An antibody Fv against a YlxR domain-containing protein from Desulfacinum

The surface covered by the binder spanned two helical segments of the target, a YlxR domain-containing protein from Desulfacinum, together with neighbouring loops and strands. It mixed nonpolar side chains, among them a tryptophan, with charged residues and accessible backbone groups. Every structure and outcome described here reflects how a predictive model saw the interface, and none was measured in a laboratory.

The target sequence was: MGRTHHIPHRTCLVCRSRQPKATLLRLALDERGRVVPDPRQVHPGRGAYVCRDCLGGLAFDRRIQRAFRGRATSLSPLLQRWIGDRDETPPDGGFQEDTQP

The starting Fv, with its heavy chain (HC) and light chain (LC) domains, was: VH: QVQLVQSGAEVKKPGSSVKVSCKASGGSFSLKTTSWVRQAPGQGLEWMGGILAKAGITNYAQKFQGRVTITADESTSTAYMELSSLRSEDTAVYYCARMEYSVSPETGLFSAFLAIWGQGTTVTVSS VL: QSALTQPASVSASPGQSITISCTGTSSNIGRYDSVSWYQQHPGKAPKLLIFDVSKRPSGVSHRFSGSKSGNTASLTISGLQAEDEADYYCSSLVRIDRLVFGTGTKVTVL

This is the structural model for those sequences.
């Protein structure tokens, strides 16, 4: 029987499900402490993980700060472009458009 | 292979509600986003919203905000779309579809697409 | 909210090539590499034809190719065949969890 069937798992910081690492998007910090996407999972240092489906629920908040031991300073511009911004929100103001995870 | 099987055709009166089901087989229902898309007769495709069952995350197109409710039952791998206060212009075929996400290897930019579609559910709203 | 703009119809003879445009904005096609194309025959559900701008799912003919430049994506169908007569829709992300479709293009094989 083969002995190489260990598949590393990580927890999504949004939905908290435990999934094979290869199925998750890795987040890492650049030199300035900005959270960057690391889709090849090759960036040095500490990583945090999120389902691709959950990326819309990501924000610069306590989950991110906890994952990076307080070293994260912001979401990188690339990651913000993936998530989108409030400028796409309808202009009618008081409408409760969720930022949607 | 993943398949999405939808509930049968519905005929409804104006002012009522309809609830369409979408049962997934052969896949990881709870960890994937199910989207709903409609198509009025002779018209194009219109995205309505979606749900990621595991996280309980929903998103709705603004046009349907307040009238659409999308839910999921993880134990039966079934998503539901309920549209209330029906009008004649809600006559359409309603599709569920499995959304997939990827990252472009050339640009590193994020992508999503509707990989697998249900067969459609015709909803007719008439008086 | 805003649909992506496609020509209403395109026609050509068998064996010819056609190109269908899909024009969006810097908030959708220009923001993401998320262009996908769907083929829909009458009475049938849409079928994924192209994803990630230019990739084909398994089982889709190499006669279909996709590209984009700036805010405009293109689907090219080479060697047009009778069964290619269908409606074609583009789509893009506008947010990570929200899609928009194009207005649709009817392809007629003469």
């Amino acid at each position: 029987m083969g002995r190489t069937h260990h598949i590393p798992h990580r927890t999504c910081l949004v939905c908290r499900s435990r999934q094979p690492k290869a199925t998750l998007l890795r987040l890492a910090l650049d030199e300035r402490g900005r959270v960057v996407p690391d889709p090849r999972q090759v960036h040095p240092g500490r990583g945090a993980y999120v389902c691709r489906d959950c990326l819309g629920g990501l924000a610069f908040d306590r989950r991110i700060q906890r994952a990076f031991r307080g070293r994260a300073t912001s979401l990188s511009p690339l990651l913000q472009r993936w998530i989108g911004d409030r400028d796409e929100t309808p202009p009618d103001g008081g409408f409760q458009e969720d930022t949607q995870p | 292979q993943v398949q999405l099987v939808q509930s049968g055709a519905e005929v409804k009166k104006p002012g009522s509600s309809v609830k369409v089901s979408c049962k997934a087989s052969g896949g990881s229902f709870s960890l994937k986003t199910t989207s709903w898309v409609r198509q009025a007769p002779g018209q194009g495709l219109e995205w309505m919203g979606g749900i990621l069952a595991k996280a309980g995350i929903t998103n709705y197109a603004q046009k349907f905000q307040g009238r659409v409710t999308i839910t999921a039952d993880e134990s039966t791998s079934t998503a539901y779309m309920e549209l209330s206060s029906l009008r004649s212009e809600d006559t359409a075929v309603y599709y569920c579809a499995r959304m997939e996400y990827s990252v472009s290897p050339e640009t590193g930019l994020f992508s999503a697409f509707l990989a697998i579609w249900g067969q459609g559910t015709t909803v007719t709203v008439s008086s | 909210q805003s649909a992506l703009t496609q020509p209403a119809s395109v026609s050509a003879s068998p064996g010819q090539s056609i190109t269908i445009s899909c024009t969006g904005t810097s908030s959708n096609i220009g923001r993401y590499d998320s262009v996908s194309w769907y083929q829909q025959h009458p009475g049938k559900a849409p079928k994924l034809l192209i994803f990630d701008v230019s990739k084909r799912p398994s089982g889709v003919s190499h006669r279909f190719s996709g590209s984009k430049s700036g805010n405009t994506a293109s689907l090219t169908i080479s060697g047009l065949q009778a069964e290619d007569e269908a409606d074609y829709y583009c789509s893009s992300l506008v947010r990570i969890d929200r899609l928009v479709f194009g207005t649709g293009t009817k392809v007629t094989v003469l």

Residues marked HC or LC belong to the binder and are numbered sequentially along each chain; all others belong to the target. At the outset, CDR-H1 and CDR-H2 covered Cys15, Ser17, Gln19, Asp53 and Cys54, with HC Thr33 hydrogen bonding to Asp53. CDR-H3 reached from Arg52 to Pro39 and Trp82, and the LC loops lay around Arg81, Trp82 and Ile83. Each step was compared with the best design up to that point, called the reference.

The first step, HC L31F, ranked worse than the starting design. HC Leu31 in CDR-H1 had packed against Gln19, on a target strand, and with phenylalanine the model could not place the binder reliably. A rigid ring may have fitted this spot less well than the smaller leucine.

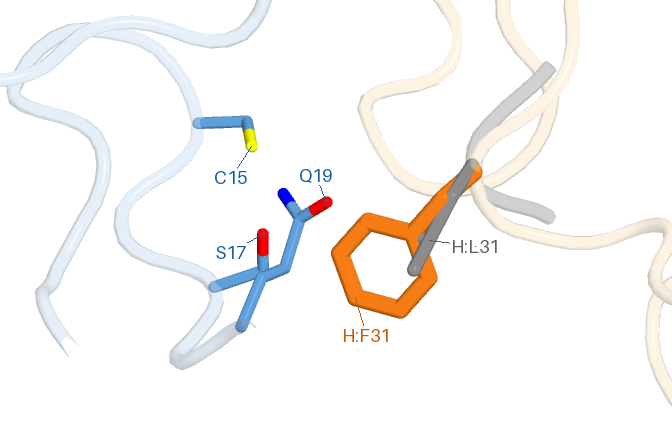
HC L31F laid onto the earlier pose near Cys15, Ser17 and Gln19, with the old side chain gray, the new one orange and target residues blue. These views use one predicted model apiece and draw its polar contacts as dashes; some don't hold up in repeat predictions, and the text doesn't count them.

HC L109Q scored above the reference. HC Leu109 in CDR-H3 had only grazed Leu78 and Trp82, and glutamine kept just a faint contact with Trp82. The contacts did not account for the gain, although a polar amide may suit a position with so little nonpolar packing. This variant became the reference.

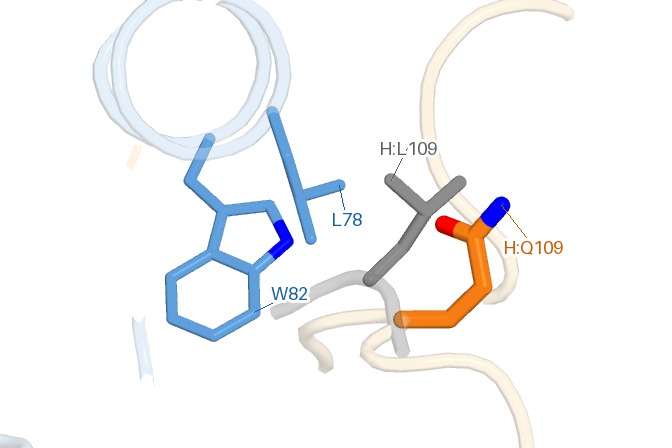
HC L109Q with Leu78 and Trp82.

With HC F110W, computed binding went down sharply. HC Phe110, also in CDR-H3, had rested against Leu55 and Trp82, bridging the two helical segments. The tryptophan variant had no dependable pose, which suggested that the space between them could not take the larger indole.

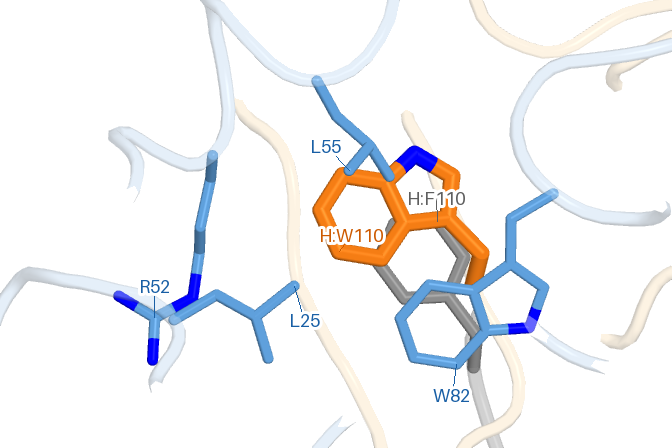
HC F110W with Leu25, Arg52, Leu55 and Trp82.

The predicted effect of LC R98G was strongly negative. LC Arg98 in CDR-L3 had made no persistent contact with the target, yet the glycine variant could not be docked with confidence. No lost contact explained this. Glycine may have loosened the loop, or the positive charge may have mattered at a distance.

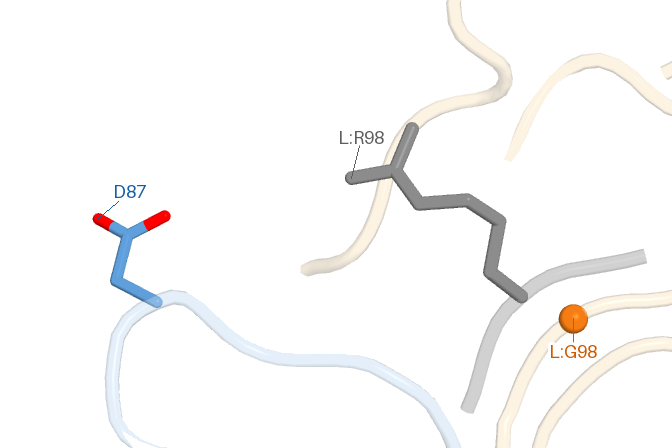
LC R98G with Asp87.

HC L52W ranked far worse than the reference. HC Leu52 in CDR-H2 had packed against Asp53 and Cys54, and tryptophan left the binding arrangement uncertain. The loop probably lay too close to this helix to accommodate so bulky a side chain.

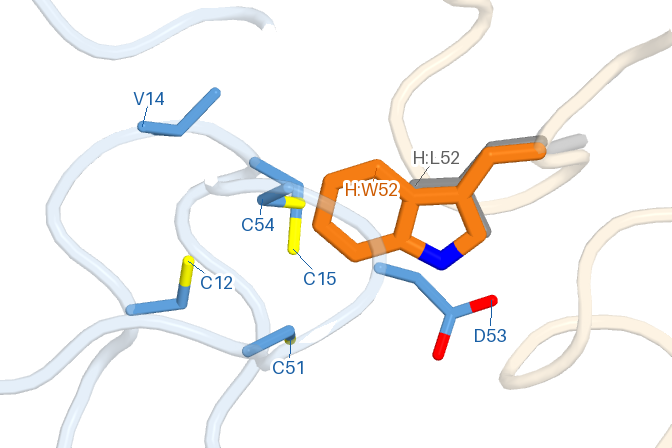
HC L52W laid onto the earlier pose, with Cys15, Asp53 and Cys54 among the target residues shown.

Computed binding also fell steeply with HC K54L. HC Lys54 in CDR-H2 had lain against Cys15 and Ser17, and no trustworthy pose emerged with leucine. Lysine can pack through its slender chain while leaving its charged tip in water, a combination that a shorter, branched, neutral residue presumably could not reproduce.

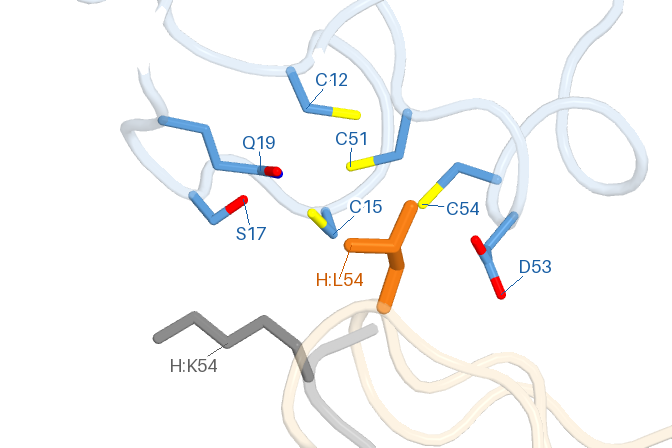
HC K54L laid onto the earlier pose, with Cys15, Ser17 and Gln19 among the target residues shown.

LC I96Y scored about level with the reference. LC Ile96 in CDR-L3 had packed against Leu55, Trp82 and Ile83, whereas tyrosine retained only Ile83 in a shifted pose. The binder seemed able to adjust to the ring without profiting from it, and isoleucine was kept.

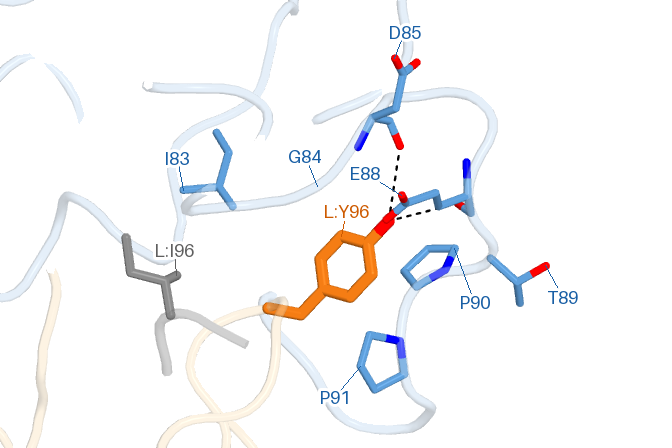
LC I96Y with the old binder laid onto the new pose, showing Ile83, Gly84, Asp85 and residues 88 to 91 of the target.

For HC E106D + LC I96L, the predicted effect was negative. Aspartate preserved the salt bridge that HC Glu106 in CDR-H3 had formed with Arg40. Leucine kept the packing of LC Ile96 against Leu55, Trp82 and Ile83 and added Gly56. The contacts therefore offered no explanation; a shorter acid or different branching could have worsened the geometry, but neither substitution could be blamed separately.

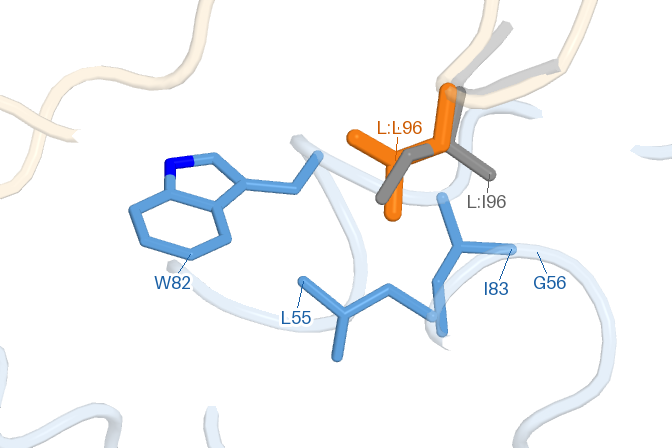
LC I96L with Leu55, Gly56, Trp82 and Ile83.

HC Y101N scored far below the reference. HC Tyr101 in CDR-H3 had packed against Arg52 and Asp53, and with asparagine the model found no convincing placement. An aromatic ring offers a broad face on which an arginine can rest, and the small amide probably could not replace it.

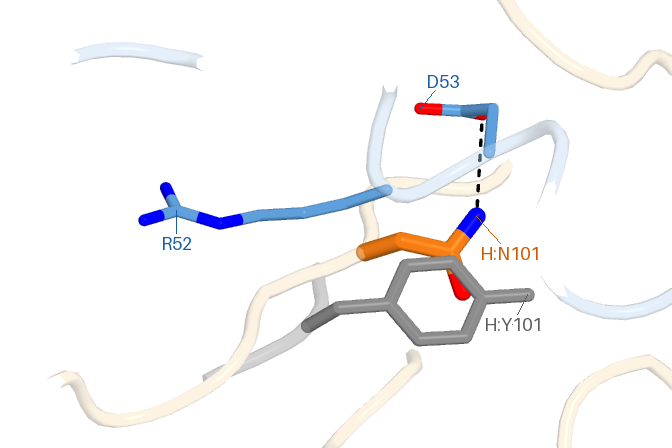
HC Y101N with Arg52 and Asp53.

HC L31R + HC V103A sent computed binding a long way down. HC Leu31 had contacted Gln19, while HC Val103 in CDR-H3 had packed among Pro39, Arg52 and Trp82. The double variant lacked a reliable pose. Alanine may have left a gap, and arginine may have been unwelcome on an already basic target, but their effects could not be separated.

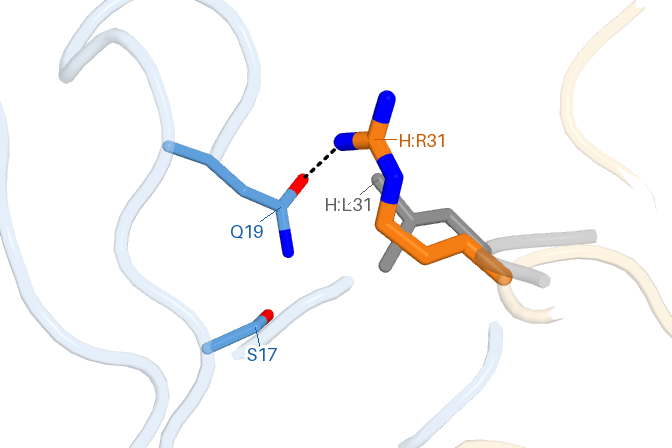
HC L31R with Ser17 and Gln19.

The next step, HC P105Y, ranked worse. HC Pro105 in CDR-H3 had packed against Arg40, and tyrosine met the adjacent Pro39 instead. That exchange apparently did not pay, perhaps because proline had also restrained the backbone next to the HC Glu106 salt bridge.

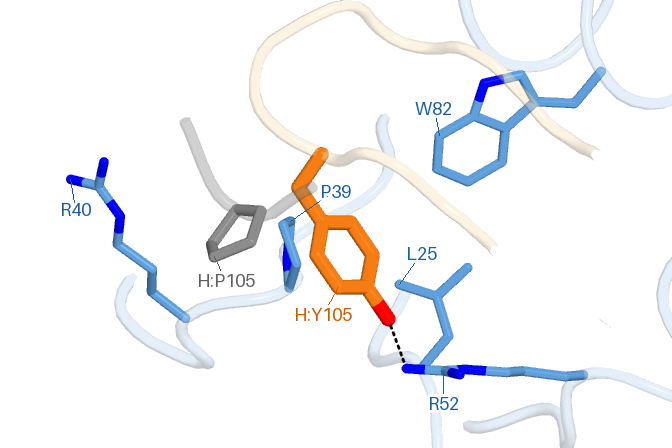
HC P105Y with Leu25, Pro39, Arg40, Arg52 and Trp82.

HC S104W scored below the reference. HC Ser104 in CDR-H3 had just brushed Pro39, and tryptophan found no lasting partner. Elsewhere, HC Phe110 gained packing against Leu25, and LC Ile96 gained a backbone-to-backbone hydrogen bond with Ile83. However, Trp82 lost both the packing of HC Val103 and the backbone hydrogen bond of HC Gly108, and these losses probably outweighed the gains.

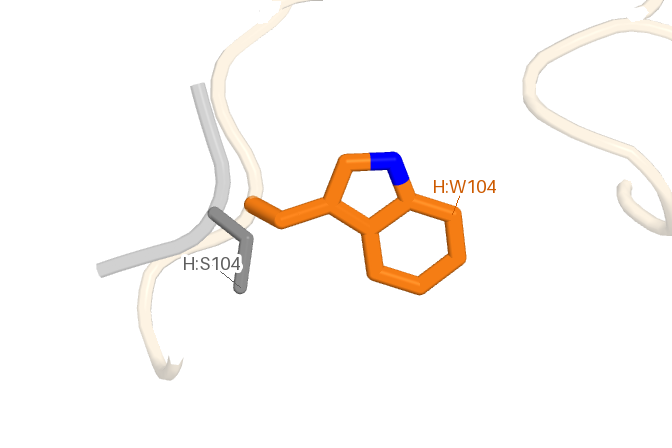
HC S104W, with no target residue near enough to be drawn.

With HC G108M, computed binding went up sharply. HC Gly108 in CDR-H3 had contributed only its backbone hydrogen bond to Trp82. Methionine kept that bond and added packing against Pro37, Pro39 and Leu78, so its flexible side chain appeared to cover a nonpolar patch that glycine had left vacant. The pose shifted, and LC Ile96 formed the backbone-to-backbone hydrogen bond with Ile83. This variant, which also carried HC L109Q, became the reference.

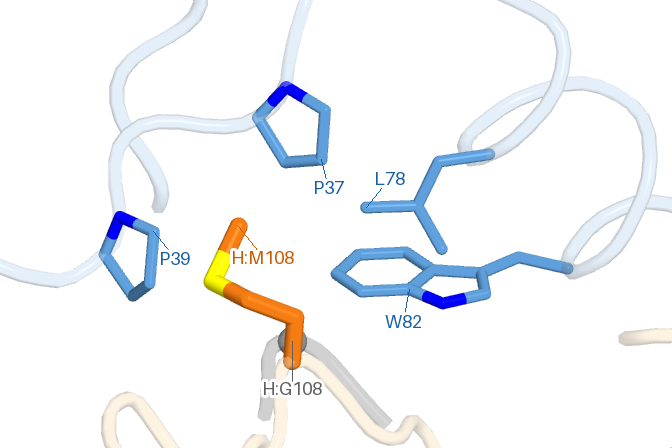
HC G108M with Pro37, Pro39, Leu78 and Trp82.

The predicted effect of LC G30E was roughly neutral. The backbone of LC Gly30 in CDR-L1 had hydrogen bonded to Arg81, whereas glutamate made only marginal contact with it after a shift in pose. No salt bridge formed despite the opposite charges, and the lost hydrogen bond seemed to cost little. Glycine was retained.

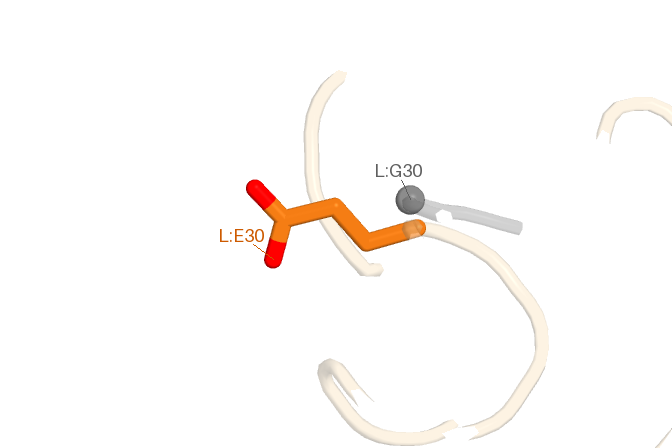
LC G30E, with no target residue near enough to be drawn.

HC L52N + HC F110I ranked better than the reference. Asparagine traded the packing of HC Leu52 against Asp53 and Cys54 for a hydrogen bond to the Asp53 backbone. Isoleucine kept the contact of HC Phe110 with Trp82 but gave up Leu55. The pose shifted, bringing HC Ile57 onto Gly57 and taking HC Ala55 off Cys15. Compact residues may have let the binder settle more comfortably at two sites where tryptophan had fared poorly, although neither substitution could be credited alone. Both were kept.

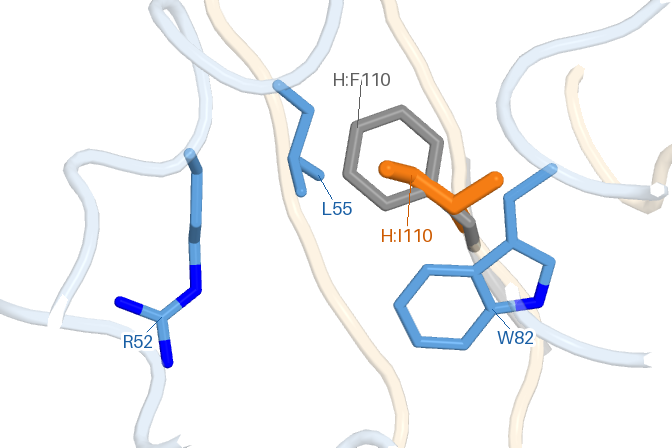
HC F110I with Arg52, Leu55 and Trp82.

That design was the best overall. It carried HC L52N + HC G108M + HC L109Q + HC F110I on an unchanged LC, ranked far better than the start, and had a confidently predicted interface.

Its sequence was: VH: QVQLVQSGAEVKKPGSSVKVSCKASGGSFSLKTTSWVRQAPGQGLEWMGGINAKAGITNYAQKFQGRVTITADESTSTAYMELSSLRSEDTAVYYCARMEYSVSPETMQISAFLAIWGQGTTVTVSS VL: QSALTQPASVSASPGQSITISCTGTSSNIGRYDSVSWYQQHPGKAPKLLIFDVSKRPSGVSHRFSGSKSGNTASLTISGLQAEDEADYYCSSLVRIDRLVFGTGTKVTVL

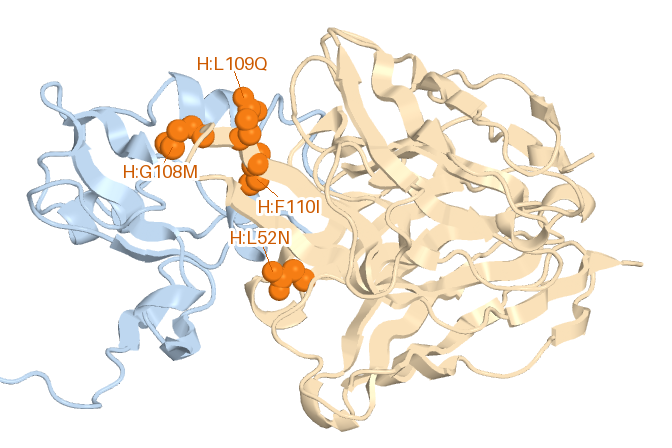
The whole final complex, with the target pale blue, the binder pale orange and the side chains that differ from the start as orange spheres.

Taken together, the predictions favored a binder organized around Trp82. HC Val103, HC Ile110, LC Tyr32 and LC Ile96 packed against it, while HC Met108 and LC Tyr32 also hydrogen bonded to it. The clearest gain came from a flexible nonpolar side chain at HC 108, which reached Pro37, Pro39 and Leu78 while preserving the backbone bond. Beside it, polar glutamine was preferred to leucine at HC 109.

Around Arg52 and Asp53, the predictions favored an aromatic ring at HC 101, with HC Thr33 and the compact HC Asn52 supplying hydrogen bonds; the asparagine was supported only together with HC Ile110. At the edges, they favored keeping leucine at HC 31, lysine at HC 54, proline at HC 105 and arginine at LC 98, with HC Glu106 paired to Arg40. The changes to avoid were large rings at HC 31, 52, 104, 105 and 110, a small amide in place of HC Tyr101, and glycine at LC 98. Added size helped only where an unoccupied nonpolar surface lay within reach.